Mutating an antibody Fv against a peptidyl-prolyl cis-trans isomerase

The target, a peptidyl-prolyl cis-trans isomerase: MSTVKNGSSVKVHYRGTLNDGTEFDSSYERGETLDFQVGTGQMIPGFDSGVVGMTAGETKTITIEPEMGYGNVNPQAITEVAKTQFPDDFDFAIGATVHGQGPQGPIMAKILAENPDTIQLDFNHPLAGETLTFEVEMVEIS

The starting Fv, with each chain numbered sequentially: VH: QVQLQQSGPDVVRPGVSVKISCKGSGYTFILYEMHWVKQSHAKSLEWIGVIDPLKGETKYNQKFKGKAAITVDKSSSTAYLELARLTSEDSAIYYCASEEWGTGNFYWGQGTSVTVSS VL: DIVLTQSPATLSVTPGDSVSLSCRASQTIDNVLHWYQQKSHESPRLLIKYASTLLSGIPSRFSGSGSGTDFTLSINSVETEDFGMYFCQQILIQNYTFGAGTKLELK

Structure prediction before any mutation:
């Protein structure tokens, strides 16, 4: 009986939800499996490690805390920026995306708040701080 | 590999509405912002707006407010562009474009031709 | 809105020529500018992101330069498959805008 180990090639079905019940991803609605090699960094760490030991046909619930998912919210990635750094007719709508160049390449941020002279930008990954729950069905191990 | 499949062409009468679909596959749909772009007969490209599928938040080019409505169905990984009260000026090719968070990569659908004919 | 002015509107060349396409922004957009190629009956294809970063799979004869308001797309030794429209796009601020395009055509 084969079990998943680092190096295994697997085909899975999955459904991912956030703590509030929001489904953020699903292989079932796409009608095709997610195929990857375990232990190669193709998947977020908690998903990759969570499938180790599964057997074909098994269904498992994997709960991934932020540190093993898309990371904890980094308070230092939430910054205030002067409105004068932007073009005169910039729309500071809450939830709008701002693009720029950071020290390590392109960056994106969301506008969290508008103050009289500043805006608050959030550079965290959209799923930072989220606990992820996956229902995983192991379809094939090879 | 990101793939965007748009609905087929529409020929419609003035005054009606049309709804264009864009189905994403090969990526985590809610982590990519979905943009819509109009390309008119002069080949000019105009950004219509964007939706954040995770939060449902939209932003529109002011020119298209009242004309365009962008929605998503997360369960089917599909975005929609609805165009209201069509006129001949709305005849164009409409593209969806999916933007990967943090990389600047954009992936484009094949386009949907809308022709408004009296 | 940030206006992107592309020049020339049409560029007629013989394969093997090297060319430069200009995109000028009405105000600074740092390097937050993308270049697209669009061939007849196709969707736009992203060639260069953030002014100078070439996307995987794009031939090395393409390059981009510039920041602030003045940007250049260069094609070293044009090939026949390069003919088509080229657009610049800024994505720094919403109401993202495109230039009107430069048509690259056979002389």
């Amino acid at each position: 009986m084969s079990t998943v180990k680092n190096g295994s090639s697997v085909k899975v079905h999955y459904r991912g939800t956030l703590n509030d019940g929001t489904e953020f991803d699903s292989s079932y609605e796409r009608g095709e499996t997610l195929d990857f090699q375990v232990g190669t960094g193709q998947m977020i760490p908690g998903f990759d490690s969570g499938v180790v030991g599964m057997t074909a046909g098994e269904t498992k619930t994997i709960t991934i805390e932020p540190e093993m998912g898309y990371g904890n919210v980094n308070p230092q990635a939430i910054t205030e920026v002067a409105k004068t750094q932007f073009p005169d007719d910039f729309d500071f709508a809450i939830g709008a995306t701002v693009h720029g160049q950071g020290p390590q390449g392109p960056i994106m941020a969301k506008i969290l708040a508008e103050n009289p002279d500043t805006i608050q930008l959030d550079f965290n990954h959209p799923l930072a701080g989220e606990t992820l729950t996956f229902e995983v069905e192991m379809v094939e191990i090879s | 590999q990101v793939q965007l499949q748009q609905s087929g062409p529409d020929v419609v009468r003035p005054g009606v509405s049309v709804k264009i679909s864009c189905k994403g596959s090969g990526y985590t749909f809610i982590l990519y912002e979905m943009h819509w772009v109009k390309q008119s007969h002069a080949k000019s490209l105009e950004w219509i707006g964007v939706i954040d599928p995770l939060k449902g938040e939209t932003k529109y080019n002011q020119k298209f407010k009242g004309k365009a409505a962008i929605t998503v169905d997360k369960s089917s990984s599909t975005a929609y562009l609805e165009l209201a009260r069509l006129t001949s000026e709305d005849s164009a090719i409409y593209y969806c474009a999916s933007e990967e968070w943090g990389t600047g990569n954009f992936y484009w659908g094949q386009g949907t031709s809308v022709t408004v004919s009296s | 809105d940030i206006v992107l002015t592309q020049s020339p509107a049409t560029l007629s060349v013989t394969p093997g020529d090297s060319v430069s396409l200009s995109c000028r922004a009405s105000q600074t957009i740092d390097n937050v500018l993308h270049w697209y190629q669009q061939k007849s009956h196709e969707s736009p294809r992203l060639l260069i992101k953030y002014a100078s970063t070439l996307l995987s799979g794009i031939p090395s004869r393409f390059s981009g330069s510039g920041s602030g308001t003045d940007f250049t797309l260069s094609i070293n030794s044009v090939e026949t498959e390069d003919f088509g429209m080229y657009f610049c796009q800024q994505i720094l601020i919403q109401n993202y805008t495109f230039g009107a395009g430069t048509k690259l055509e056979l002389k």

All structures and effects on binding here come from a computer model's assessment of the interface, and none is measured.

1. The starting design is the first reference. Its heavy-chain L31, in CDR-H1, packs against the target's Y70, H125 and L127. What does L31F do? It makes a poorer predicted binder and is dropped. Phenylalanine keeps Y70 and L127 but loses H125, although light-chain Y96 gains a hydrogen bond to the target's H99. The rigid ring probably fits here less well than leucine.

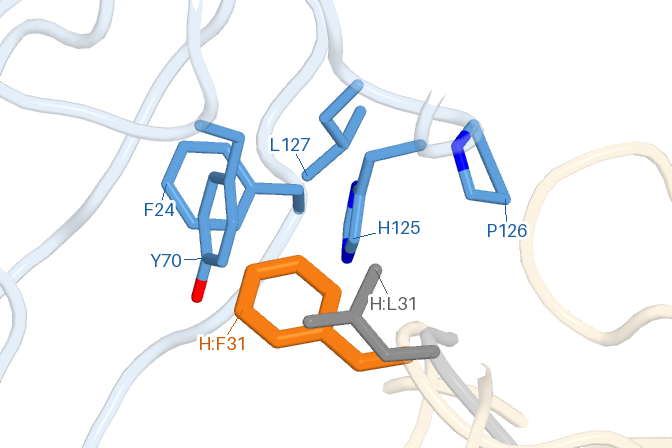
Heavy-chain L31F near the target's Y70, H125 and L127, with the old side chain in gray, the new one in orange and target residues in blue. In every panel, a dashed line is a polar contact in that particular model; only those that persist from model to model count as bonds in the text.

2. Light-chain Q27, in CDR-L1, only grazes the target's P87 and D89. How does Q27W compare? The mutant is a better predicted binder and becomes the reference. Tryptophan packs on the target's Q85, F86 and P87 and hydrogen-bonds to the Q85 backbone, while contacts around the target's H99 rearrange. The likely benefit is a broad ring covering a largely nonpolar patch that glutamine left unused.

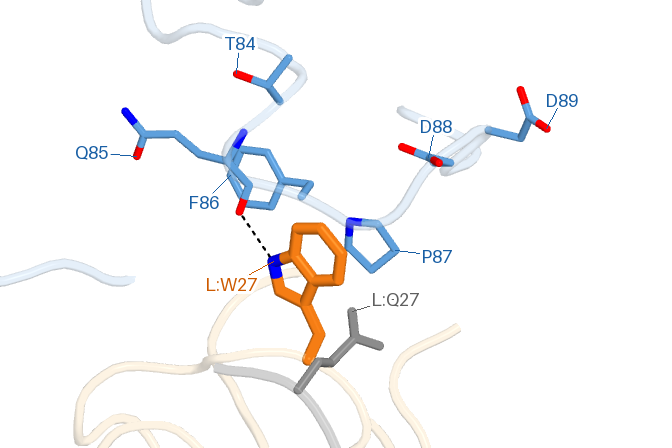
Light-chain Q27W beside the target's Q85, F86 and P87.

3. Heavy-chain E99 and light-chain Y50 both hydrogen-bond to the target's H99, and pack on its M108 and P106 respectively. Light-chain I93 sits against the target's F86, F90, F92 and V98. What follows from heavy-chain E99D with light-chain Y50R/I93L? The result is a poorer predicted binder, so the reference stands. The shorter aspartate keeps H99 but loses M108, arginine trades H99 for the G100 backbone, and leucine exchanges F92 and V98 for P87. Looser packing may be responsible, but no single mutation can be blamed.

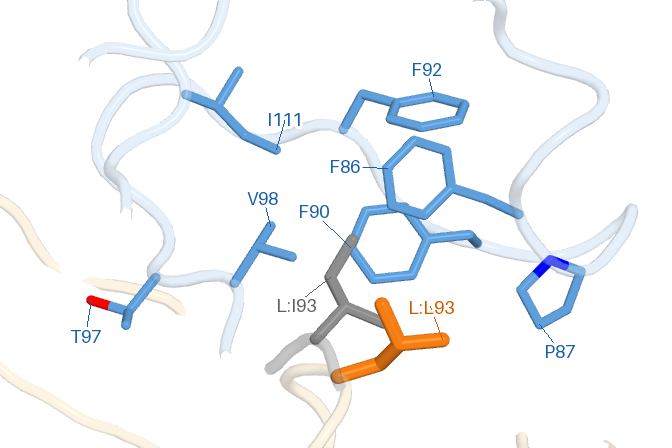
Light-chain I93L among the target's F86, P87, F90, F92 and V98.

4. Heavy-chain T28 packs on the target's F24 and D25 and hydrogen-bonds to D25. Heavy-chain E57 brushes the target's G95, and light-chain I91 rests on its H99. How does heavy-chain T28S/E57F with light-chain I91L fare? This is a better predicted binder, and all three mutations enter the reference. Serine keeps D25 and adds hydrogen bonds to R30 and the F24 backbone. Phenylalanine lies along the target's A93, I94, G95 and A96, and leucine stays on H99. Either the polar bonds or the nonpolar cover could explain the gain.

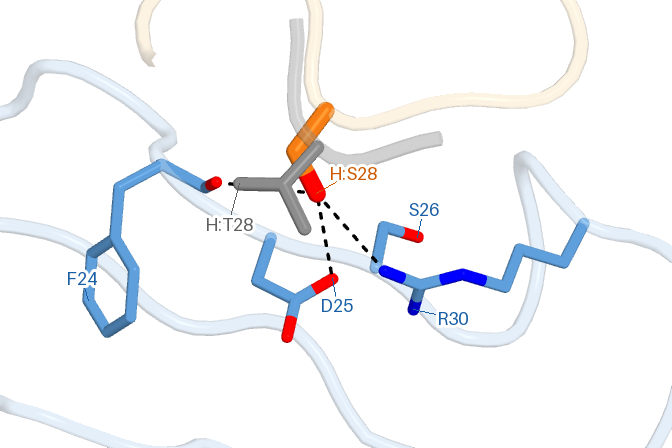
Heavy-chain T28S near the target's F24, D25 and R30.

5. Heavy-chain W101, in CDR-H3, packs on the target's M108, A109, K110 and P126. Heavy-chain G26 lies at the edge of the target's E29 and R30, and heavy-chain T103 skims its M108. What is the effect of G26N/W101L/T103M? The design is about as good a predicted binder as the reference and is not kept. Asparagine remains peripheral, leucine holds only M108, and methionine finds no lasting contact. The contacts do not explain why so much packing can go.

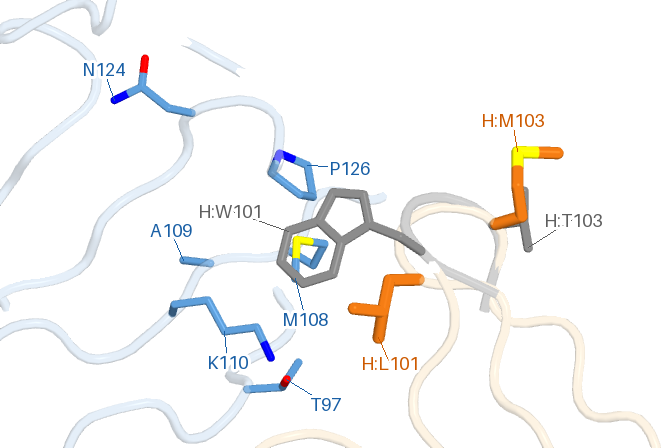
Heavy-chain W101L/T103M near the target's M108, A109, K110 and P126.

6. Light-chain Q94, in CDR-L3, packs on the target's T97 and hydrogen-bonds to its backbone. What happens with Q94M? Predicted binding is essentially unchanged, and glutamine stays. Methionine gives up the hydrogen bonds and packs on both A96 and T97, so nonpolar contact may offset the polar loss.

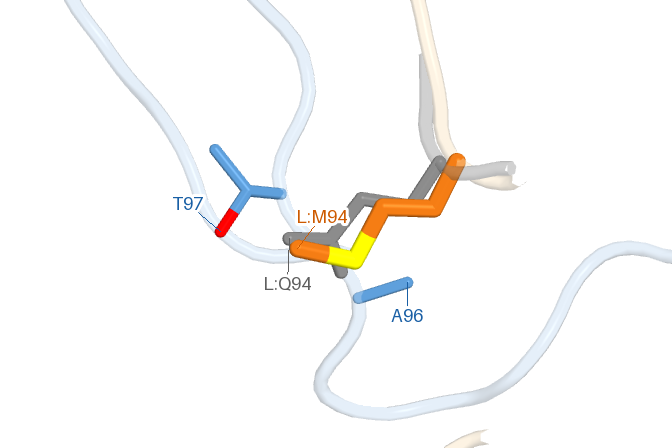
Light-chain Q94M beside the target's A96 and T97.

7. Light-chain L91 packs on the target's H99. What does the reversion L91I do? It gives an equivalent predicted binder, and leucine is retained. Isoleucine makes the same contact, which suggests that the gain in trial 4 came from one or both heavy-chain mutations.

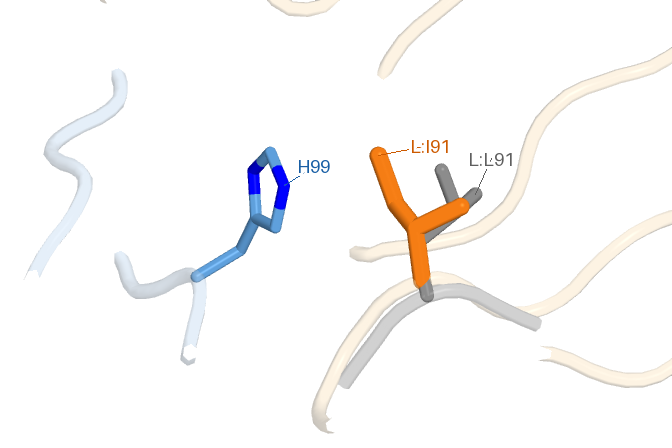
Light-chain L91I against the target's H99.

8. Heavy-chain G102, in CDR-H3, makes only glancing contact with the target's P106 and M108. How does G102E compare? It is neither a better nor a poorer predicted binder and is set aside. Glutamate is just as marginal, probably because these nonpolar neighbours offer its charge no partner.

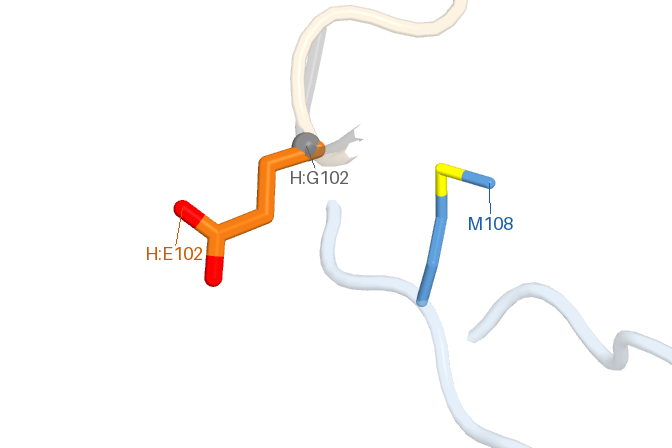
Heavy-chain G102E near the target's M108.

9. Light-chain Y50 touches the target's H99 and P106, light-chain L91 its H99, and light-chain I93 its F86, F90, F92 and V98. What comes of Y50R/L91F/I93L? The design is a comparable predicted binder, leaving the reference in place. Arginine hydrogen-bonds to the target's Q101 and G100 backbone while keeping P106. Phenylalanine packs on H99, and leucine swaps F92 for P87. Because Y50R/I93L is tolerated here, heavy-chain E99D becomes a suspect in trial 3, although the other residues differ too.

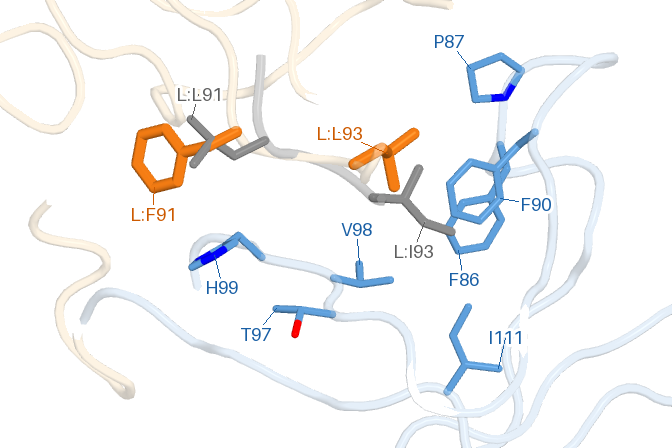
Light-chain L91F/I93L near the target's F86, F90, V98 and H99.

10. Heavy-chain F57 covers the target from A93 to A96. Light-chain N31 hydrogen-bonds to the target's Q101, and light-chain Y96 to its H99. What does heavy-chain F57L with light-chain N31F/Y96I yield? Predicted binding stays about level, and none is adopted. Leucine merely brushes I94 and G95, and neither new light-chain residue keeps a steady contact. These losses do not account for the outcome, but they caution against crediting heavy-chain F57 alone for trial 4.

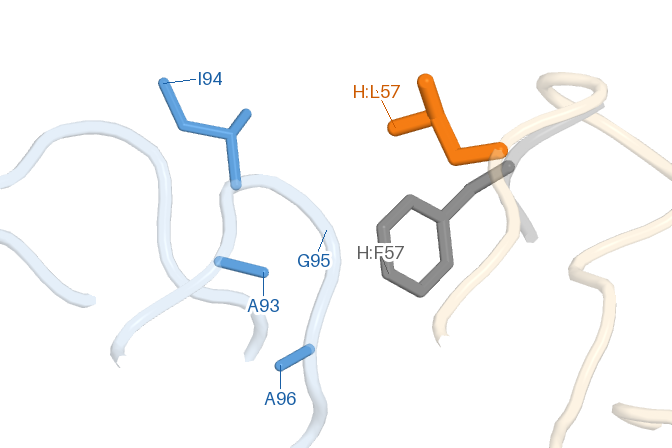
Heavy-chain F57L alongside the target's A93, I94, G95 and A96.

11. Heavy-chain W101 spans the target's M108, A109, K110 and P126. How does W101I fare? The mutant is a similar predicted binder, and tryptophan remains. Isoleucine touches only P126. Together with trial 5, this suggests that a smaller hydrophobic side chain suffices.

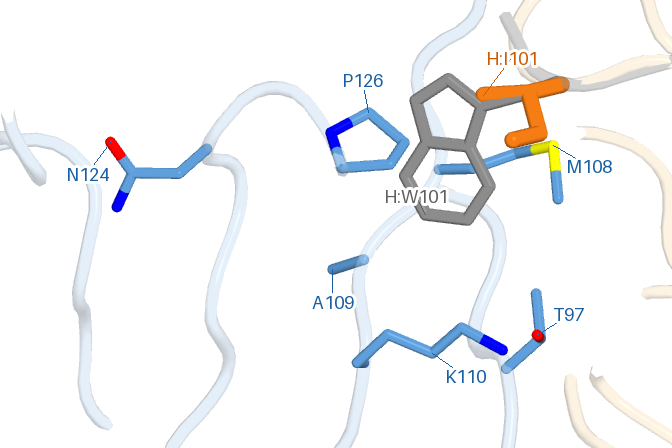
Heavy-chain W101I near the target's M108, K110 and P126.

12. Heavy-chain D52, in CDR-H2, forms a salt bridge with the target's K110. What is the effect of D52N? No clear difference in predicted binding appears, so aspartate stays. Neutral asparagine hardly reaches the lysine. Heavy-chain E33 still pairs with K110, which may make the other bridge dispensable.

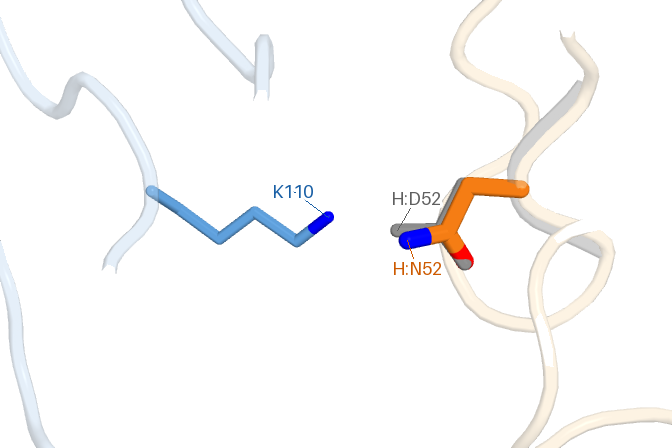
Heavy-chain D52N beside the target's K110.

13. Light-chain D30, in CDR-L1, just reaches the target's Q101. What happens with D30H? The design is much the same as a predicted binder and is not carried forward. Histidine makes no stable contact, so this position probably contributes little with either residue.

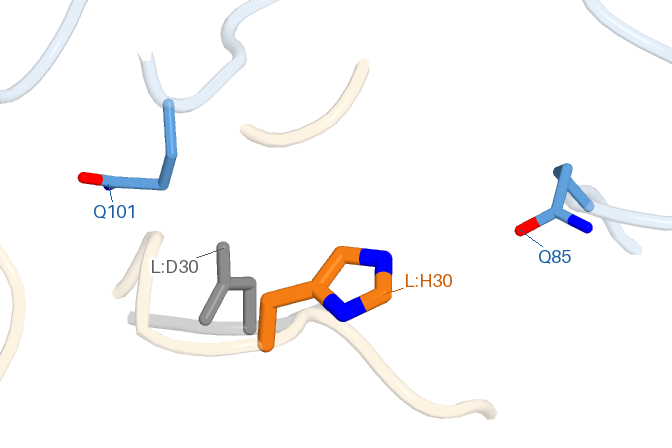
Light-chain D30H near the target's Q85 and Q101.

14. Heavy-chain I30 packs on the target's F24, and heavy-chain G102 grazes its P106 and M108. Light-chain Y50 hydrogen-bonds to the target's H99 and packs on H99 and P106. How does heavy-chain I30V/G102L with light-chain Y50F compare? It is a better predicted binder and becomes the reference. Valine packs on the target's T22 and F24, and leucine on its P106 and I107. Phenylalanine, lacking the hydroxyl, lets go of H99 but keeps P106. Heavy-chain W101 shifts from the target's A109 and K110 toward H125. Leucine plausibly covers a nonpolar surface that glycine and glutamate could not, but its share is not isolated.

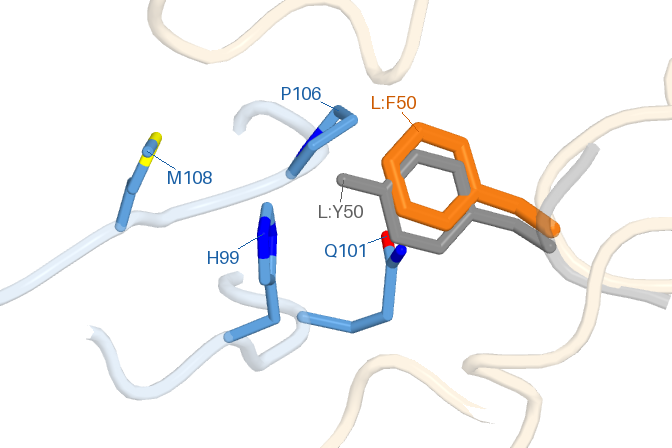
Light-chain Y50F near the target's H99, Q101 and P106.

The best design carries heavy-chain T28S/I30V/E57F/G102L and light-chain Q27W/Y50F/I91L, and is a far better predicted binder than the start: VH: QVQLQQSGPDVVRPGVSVKISCKGSGYSFVLYEMHWVKQSHAKSLEWIGVIDPLKGFTKYNQKFKGKAAITVDKSSSTAYLELARLTSEDSAIYYCASEEWLTGNFYWGQGTSVTVSS VL: DIVLTQSPATLSVTPGDSVSLSCRASWTIDNVLHWYQQKSHESPRLLIKFASTLLSGIPSRFSGSGSGTDFTLSINSVETEDFGMYFCQQLLIQNYTFGAGTKLELK

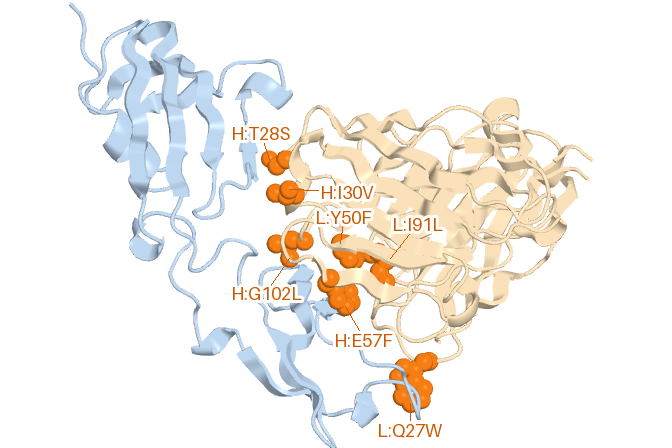
The final complex, with the target in pale blue, the binder in pale orange and side chains that differ from the start as orange spheres.

The predictions favor nonpolar cover on the target's hydrophobic patches. The clearest case is tryptophan at light-chain 27, over the target's Q85 to P87, with light-chain I93 nearby against F86, F90, F92 and V98. Favored only in combination are a small hydroxyl at heavy-chain 28 for the target's D25 and R30, valine at heavy-chain 30 for its F24, an aromatic ring at heavy-chain 57 for its A93 to A96, and hydrophobic residues at heavy-chain 102 and light-chain 50 around its P106.

In the model, heavy-chain E33 supplies an acid for the target's K110 and heavy-chain E99 one for its H99, though neither was tested alone. Light-chain 91 and heavy-chain 101 accept several hydrophobic shapes. The predictions argue against phenylalanine at heavy-chain 31 and, less firmly, against shortening heavy-chain E99, and they show no gain from placing a charge at heavy-chain 102.